The starting design is an antibody Fv modelled against the Vibrio UPF0231 protein DLR70_12980, its loops resting across the target's strands and a neighbouring helix.

Target: MEFEFIKNTLLGEYAVRCNMEHQIVGRWLQEEIGQDLDKLNQVLVLIDKAEQSPAQEFLWTGREISLLVQGDEITVQDNALAYESEHELETDFALYDSESIAACGREDFVALLTQWQSFIQNQGRL

Starting design: VH: EVQLVQSGAEVKKPGSSVKVSCKASGGTFSDYAISWVRQAPGQGLEWMGVIALLNGFTNYAQKFQGRVTITADESTSTAYMELSSLRSEDTAVYYCARGDQYIVGKSFDYWGQGTLVTVSS VL: NFMLTQPHSVSESPGKTVTISCTRSSGKKKIKNVQWYQQRPGSAPTTVIYENDKRPSGVPDRFSGSIDSSSNSASLTISGLKTEDEADYYCQSLDALLLRYVFGGGTKLTVL

The two are predicted to dock like this:
């Protein structure tokens, strides 16, 4: 999982670019978390709880993009998929649409969040 | 103590709309999700939809998609369910129920008292 | 969407044990995220089991829940039956990625 953090100095905005397989993860981080470090911490606490209770599913509900966390796996999903037919979602074709759903490991996702936190706290300096 | 207090019983004509309120007390309103569940006379429980209160995320059961709207007002700690194009089959007790918006499987830990909606010509 | 199937009614004598089943309809997905609710006539439901097998505060330990992946079902077990346990019981399950809840049809428990 590869990411680039960008500060738009003209607008004072922060952005995330990600590799093709994880486009929705970058979008989630930029749009659902942004500079809200309290939300970021809520997600980190949730991920820690999931590691300690690997049989339990945990859901973080975003406005448009949500996380499902179970054990060491994080699924990032566009909420629009929740309105689609279960028959379409029961196919294994979700891997072809990284703009709508992606999965990554706990360690990679935590590293992303902690690097984003550092980036924001340093006013966009890497 | 947590309480969910719903608005009173309503009698409606076919083709009209009803809006039921659910006022929550106790706890922090934005930490929860509010679902709406109905029960027709002599029938089972039927989930209608949910609102996650922190961010306004909603999802509806397919049967009600296009007829139901669930909203919330944080300043009054009140959730609302509006059902349009009412039919006699919509006669039921309507419940609001609270669950944690972040912990899947911990749903509906508190229920409102129910609101009877009667649809008759 | 999936369905949850429960027996319409069960009955048993005080002091005995009853088990109420909740089976998820056929499909690729397994039953998970199960809650159980008790409802007496004229009252709102109350939770007796959440997160498959956990009890809320105040629910007696004679109530227990379980999941059987091989039959794609959940069970509510009530041991040491009391007449106060006579009620309707509903299972509920959730597909977390869909955030969509489904109730079983309900089971009337009679304690004779």
């Amino acid at each position: 999982m590869e990411f680039e953090f960008i500060k738009n100095t003209l607008l004072g905005e922060y952005a995330v670019r990600c590799n093709m397989e994880h486009q929705i993860v970058g979008r989630w981080l930029q749009e659902e978390i942004g500079q809200d470090l309290d939300k970021l911490n809520q997600v980190l606490v949730l991920i820690d709880k999931a590691e300690q209770s690997p049989a339990q599913e945990f859901l973080w509900t975003g406005r448009e993009i949500s996380l499902l966390v179970q054990g060491d796996e994080i699924t990032v999903q566009d909420n629009a998929l929740a309105y689609e037919s279960e028959h379409e979602l029961e196919t294994d074709f979700a891997l072809y649409d990284s703009e709508s759903i992606a999965a990554c490991g706990r360690e990679d996702f935590v590293a992303l969040l902690t690097q984003w936190q550092s980036f924001i706290q340093n006013q966009g300096r890497l | 103590e947590v309480q969910l207090v719903q608005s009173g019983a309503e009698v409606k004509k076919p083709g009209s709309s009803v809006k039921v309120s659910c006022k929550a007390s106790g706890g922090t309103f934005s930490d929860y999700a509010i679902s709406w569940v109905r029960q027709a006379p002599g029938q089972g429980l039927e989930w209608m939809g949910v609102i996650a209160l922190l961010n306004g995320f909603t999802n509806y059961a397919q049967k009600f998609q296009g007829r139901v709207t669930i909203t919330a007002d944080e300043s009054t700690s009140t959730a609302y369910m509006e059902l349009s194009s009412l039919r006699s089959e919509d006669t039921a007790v309507y419940y609001c129920a609270r669950g944690d918006q972040y912990i899947v499987g911990k749903s509906f830990d508190y229920w409102g008292q129910g609101t009877l909606v009667t649809v008759s010509s | 969407n999936f369905m949850l199937t429960q027996p319409h009614s069960v009955s048993e004598s005080p002091g005995k044990t009853v088990t109420i089943s909740c089976t998820r309809s056929s499909g690729k997905k397994k039953i998970k995220n199960v809650q159980w609710y008790q409802q007496r006539p004229g009252s709102a439901p109350t939770t007796v089991i959440y997160e498959n097998d956990k009890r809320p505060s105040g629910v007696p330990d004679r109530f227990s829940g379980s999941i059987d992946s091989s039959s794609n079902s959940a069970s509510l077990t009530i041991s040491g039956l009391k007449t106060e346990d006579e009620a309707d019981y509903y299972c509920q399950s959730l597909d977390a990625l869909l955030l969509r809840y489904v109730f079983g049809g309900g089971t009337k428990l009679t304690v004779l």

Numbering runs sequentially along each chain, and residues without a VH or VL label are the target's. In CDR-H3, VH Tyr102 pairs backbones with Leu59, while CDR-H2 lies over Thr61, Asn79 and Tyr83. CDR-L1 meets Glu57 with a salt bridge and a hydrogen bond, and CDR-L3 leucines reach Leu59, Leu68 and Ala82. All structures and outcomes here are computed predictions for the interface, not measurements.

## Mutant 1

How does VH F57L/VL N33L compare with the start?

Prediction: It is far less likely to bind, by the model, so the start remains the incumbent. VH Phe57 lies against Thr61 and Asn79, and VL Asn33 hydrogen-bonds to Glu57. The mutant cannot be placed reliably, and neither substitution can be singled out.

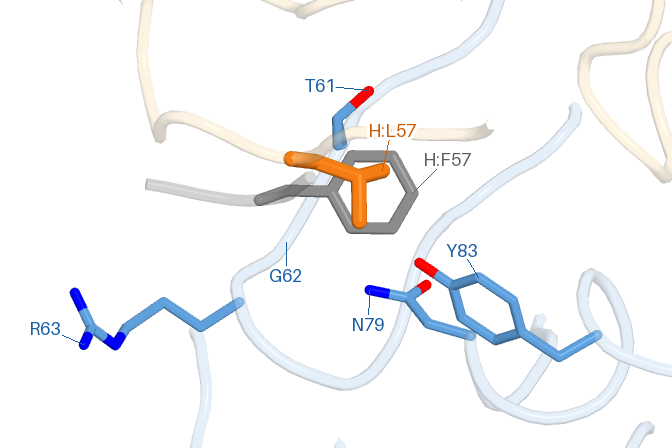
VH F57L near Thr61 and Asn79, with the old side chain gray, the new one orange and target residues blue. Only one of the repeated predictions is pictured each time, with dashes for its possible hydrogen bonds; some don't hold up in repeat predictions, and the text doesn't count them.

## Mutant 2

What does VH G105S do in CDR-H3?

Prediction: The score is essentially unchanged, and the incumbent stays. Glycine has no steady contact, and serine only grazes Gln56 and Glu57. Elsewhere, VH Ala52 leaves Thr61 and VH Phe57 leaves Asn79.

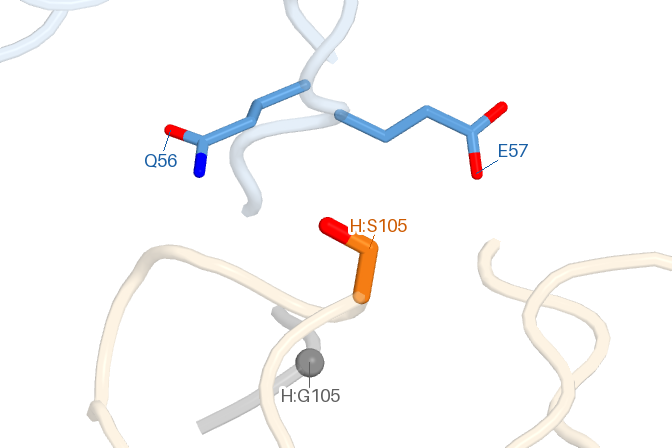
VH G105S beside Gln56 and Glu57.

## Mutant 3

How does VH N59W in CDR-H2 fare?

Prediction: Superior by the score, it becomes the incumbent. Asparagine rests on Tyr83, whereas tryptophan rests on Ala82. Its broad ring probably covers this helix better, although VL Leu98 loses Ala82 and VH Val104 loses Leu59.

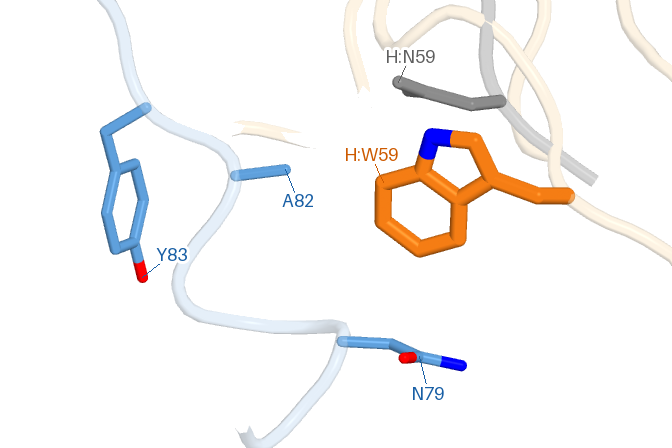
VH N59W with Asn79, Ala82 and Tyr83.

## Mutant 4

What follows from exchanging rings with VH F57H?

Prediction: Binding is about equally likely, by the model, and phenylalanine stays. Both rings lie against Gly62 and Arg63, and histidine adds hydrogen bonds to the backbone of Thr61 and Arg63. These may merely repay the cost of burying a more polar ring.

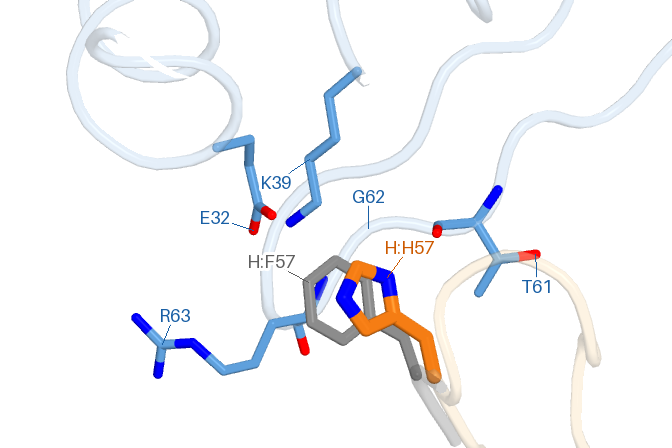
VH F57H near Thr61, Gly62 and Arg63.

## Mutant 5

Does VH A52R in CDR-H2 change the outlook?

Prediction: The model makes this mutant more likely to bind, and it is carried forward. The incumbent's alanine has no steady contact, while arginine reaches Thr61. No salt bridge appears, suggesting that reach matters more than charge.

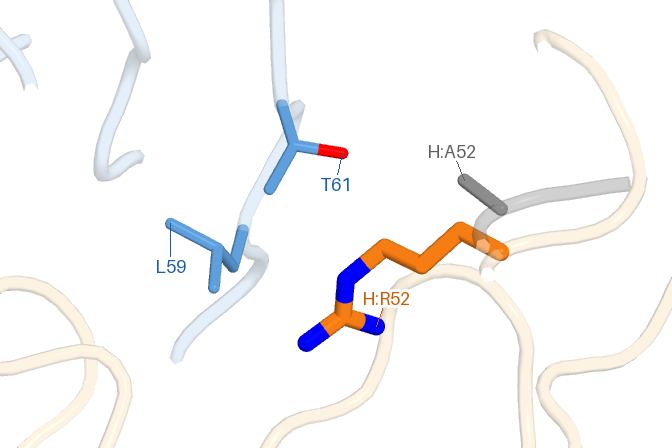
VH A52R beside Leu59 and Thr61.

## Mutant 6

Where does VH I103Y in CDR-H3 rank?

Prediction: It is far inferior by the score and is dropped. Isoleucine sits against Phe58; tyrosine keeps that contact and adds Gln56, while VH Arg52 gains a hydrogen bond to Thr61. The contacts do not explain the fall.

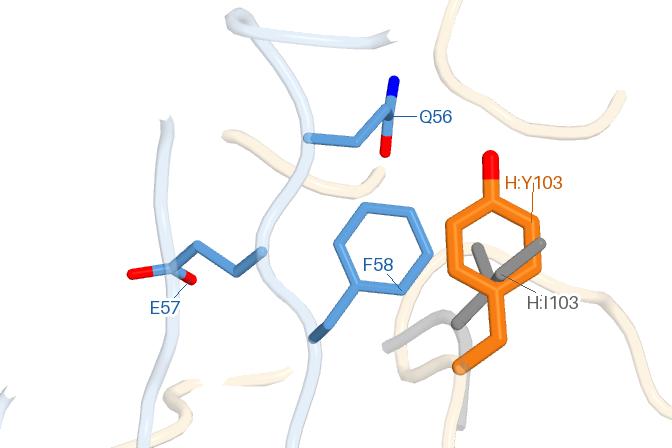
VH I103Y with Gln56, Glu57 and Phe58.

## Mutant 7

What is the effect of VH R52Q/VL R100Y?

Prediction: Binding becomes less likely, by the model, so both arginines stay. Glutamine still touches Thr61 and adds a hydrogen bond to it. In CDR-L3, however, VL Arg100 forms a salt bridge with Glu86, and tyrosine finds no steady partner. Losing that charge pair is a plausible cause, though it is not isolated.

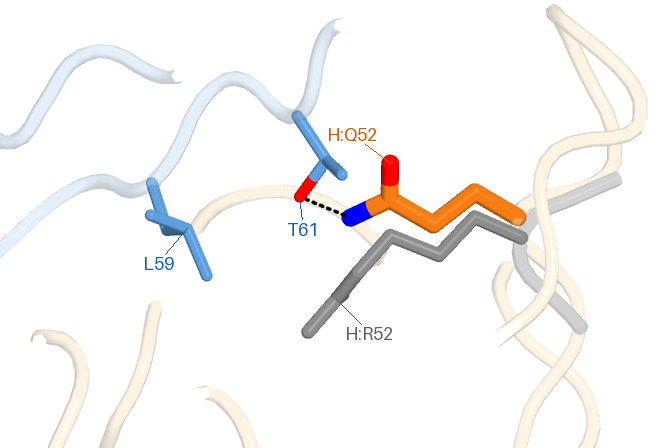
VH R52Q near Leu59 and Thr61.

## Mutant 8

How does VL N33K/L98Y compare?

Prediction: The pair is inferior by the score, and the incumbent holds. Lysine touches Glu57 but lacks the hydrogen bond made by VL Asn33. VL Leu98 rests on Ser85, whereas tyrosine has no lasting contact. This pair alone cannot show which loss matters.

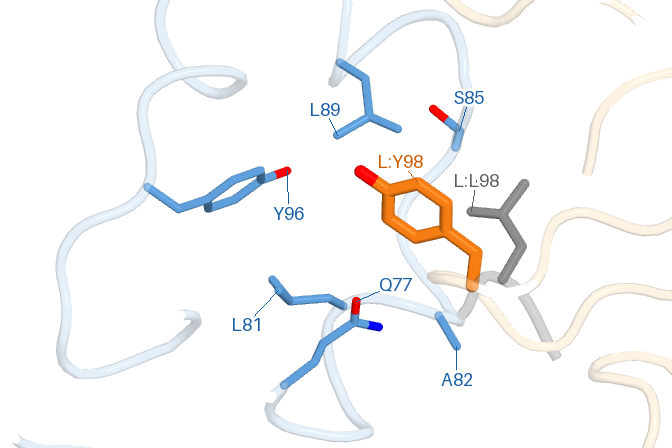
VL L98Y with Ala82, Ser85 and Leu89.

## Mutant 9

What happens with VH W59N/VL L97K?

Prediction: By the model, binding is much less likely, and neither substitution is kept. VH Trp59 spans Asn79, Ala82 and Tyr83, while asparagine only brushes Tyr83. VL Leu97 nestles against Leu68, Thr75 and Gln77, its backbone hydrogen-bonding to Gln77; lysine retains none of this. Lost packing at either site could contribute.

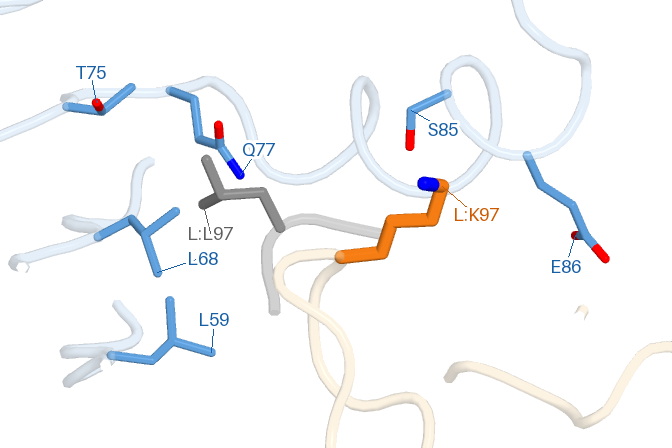
VL L97K near Leu68, Thr75 and Gln77.

## Mutant 10

What does VL L98Y do alone?

Prediction: It scores about level with the incumbent, which stays. Tyrosine trades leucine's contact with Ser85 for one with Glu86. This points to VL N33K as the liability in mutant 8, perhaps because an opposite charge cannot replace a well-placed hydrogen bond to Glu57.

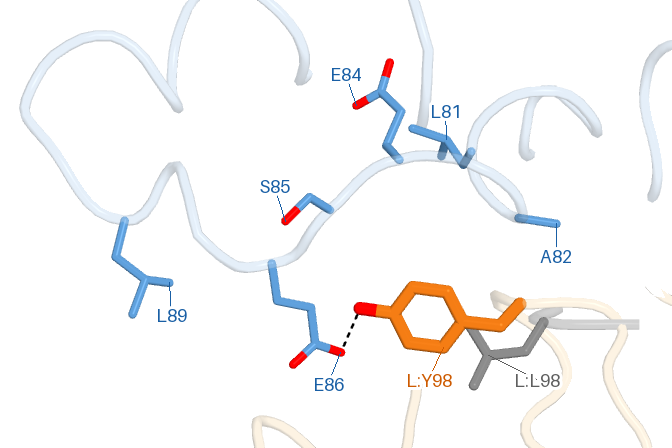
VL L98Y beside Ser85 and Glu86.

## Mutant 11

How does the model treat VH Y102W?

Prediction: It rates the mutant less likely to bind, so tyrosine remains. Both rings contact Leu46 and Trp60, and the backbone pairing with Leu59 survives. VL Leu99 loses Asn79, but the local contacts offer no clear explanation.

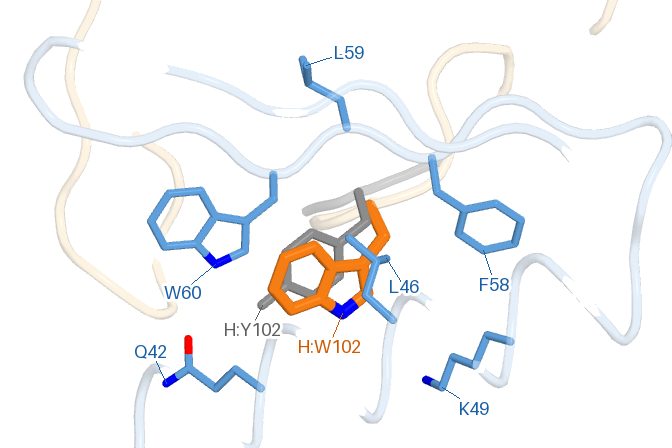
VH Y102W with Leu46, Leu59 and Trp60.

## Mutant 12

What comes of the polar substitution VL L98N?

Prediction: The score hardly moves, and leucine is retained. Asparagine gives up Ser85 and only skims Ala82 and Leu89. Together with the tyrosine result, this suggests that the side chain here contributes little.

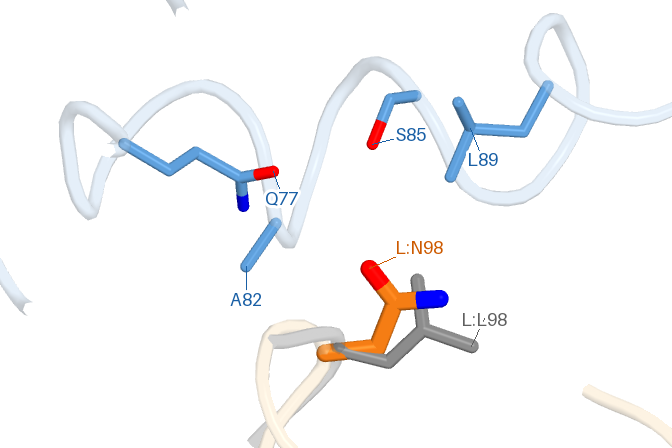
VL L98N near Ala82, Ser85 and Leu89.

## Mutant 13

Where does VH W59N/VL L97R stand?

Prediction: Far inferior by the score, it is set aside. Asparagine again surrenders most of tryptophan's helix contact. Arginine reaches Leu68 and Leu89 but loses leucine's contacts with Thr75 and Gln77, including the backbone hydrogen bond. Since mutant 9 also carries VH W59N, the cost of a charge at VL position 97 remains unresolved.

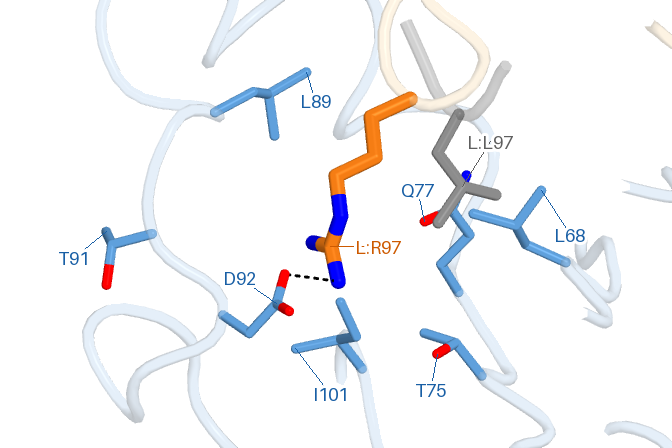
VL L97R with Leu68, Gln77 and Leu89.

## Mutant 14

What is the outcome of VH F57G?

Prediction: The mutant is less likely to bind, by the model, and is not kept. Phenylalanine covers Thr61 and Gly62, glycine holds neither, and VH Arg52 also loses Thr61. Given that histidine is tolerated, a ring seems useful against this loop.

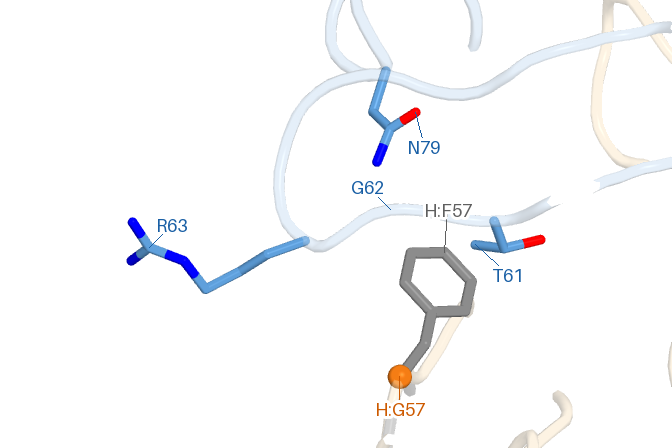
VH F57G beside Thr61 and Gly62.

## Mutant 15

How does VH R52Y/S107G fare?

Prediction: This pair is superior by the score and becomes the incumbent. Tyrosine, like arginine, lies against Thr61, while VH Asn55 gains a hydrogen bond to Thr61 and VH Phe57 reaches Asn79. Neither serine nor glycine at VH position 107 steadily touches the target. The ring may seat CDR-H2 better, or glycine may let CDR-H3 adjust; their effects cannot be separated.

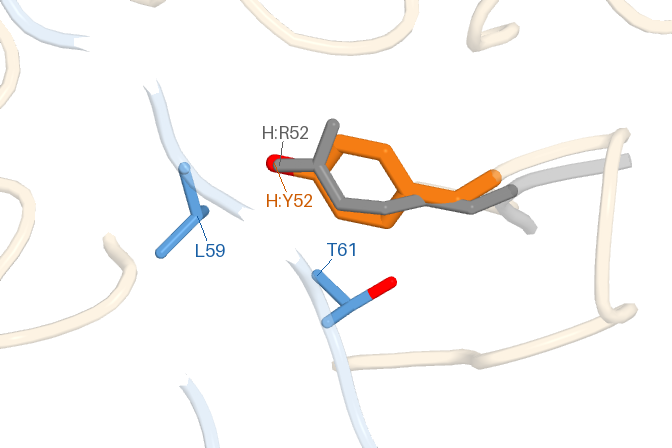
VH R52Y near Leu59 and Thr61.

## Mutant 16

What results from VH G105S/VL L94F?

Prediction: Binding is more likely, by the model, and both substitutions are kept. Unlike glycine, VH Ser105 settles against Gln56 and Glu57 and hydrogen-bonds to the Glu57 backbone. VL Phe94 just brushes Leu59, where leucine has no steady contact. VL Lys32 gains a hydrogen bond to Gln70, and VL Asn33 one to the Ala55 backbone. Serine alone is neutral in mutant 2, so any benefit from it may depend on VL Phe94 or the intervening substitutions.

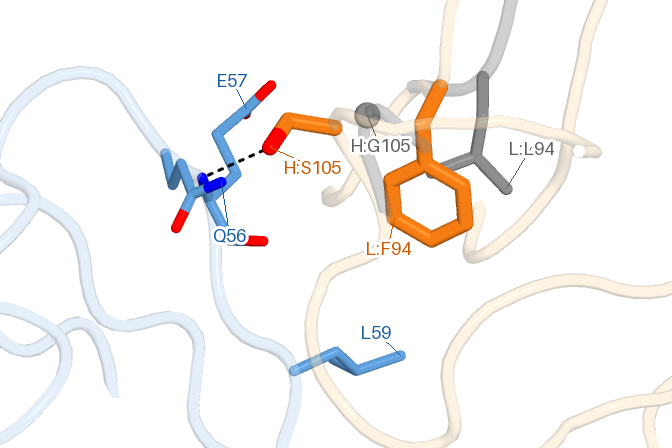
VH G105S/VL L94F with Gln56, Glu57 and Leu59.

## What the target wants

The best design carries VH A52Y/N59W/G105S/S107G and VL L94F. It is far superior to the start by the score, with a confidently predicted interface.

Final design: VH: EVQLVQSGAEVKKPGSSVKVSCKASGGTFSDYAISWVRQAPGQGLEWMGVIYLLNGFTWYAQKFQGRVTITADESTSTAYMELSSLRSEDTAVYYCARGDQYIVSKGFDYWGQGTLVTVSS VL: NFMLTQPHSVSESPGKTVTISCTRSSGKKKIKNVQWYQQRPGSAPTTVIYENDKRPSGVPDRFSGSIDSSSNSASLTISGLKTEDEADYYCQSFDALLLRYVFGGGTKLTVL

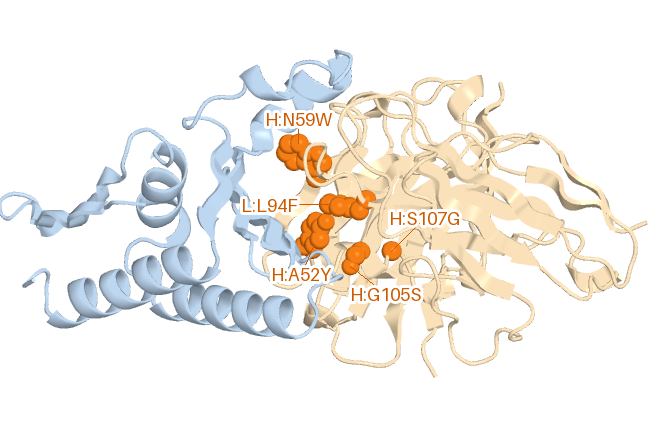
The final complex, with the target pale blue, the binder pale orange and side chains that differ from the start as orange spheres.

The predictions favor rings in CDR-H2: VH Tyr52 and VH Phe57 (or histidine) over the Thr61 loop, and VH Trp59 against the helix at Asn79, Ala82 and Tyr83. Along Gln56 to Leu59, they favor backbone pairing by VH Tyr102 and VH Val104, aliphatic VH Ile103 and, in the final context, small polar VH Ser105.

Acidic Glu57 appears to suit positive VL Lys32 and hydrogen-bonding VL Asn33. VL Leu97 and VL Arg100 seem worth keeping, though both are changed only in paired substitutions, while VL position 98 tolerates variety. The predictions discourage a ring at VH position 103, a larger ring at VH position 102, glycine at VH position 57 and a return to asparagine at VH position 59.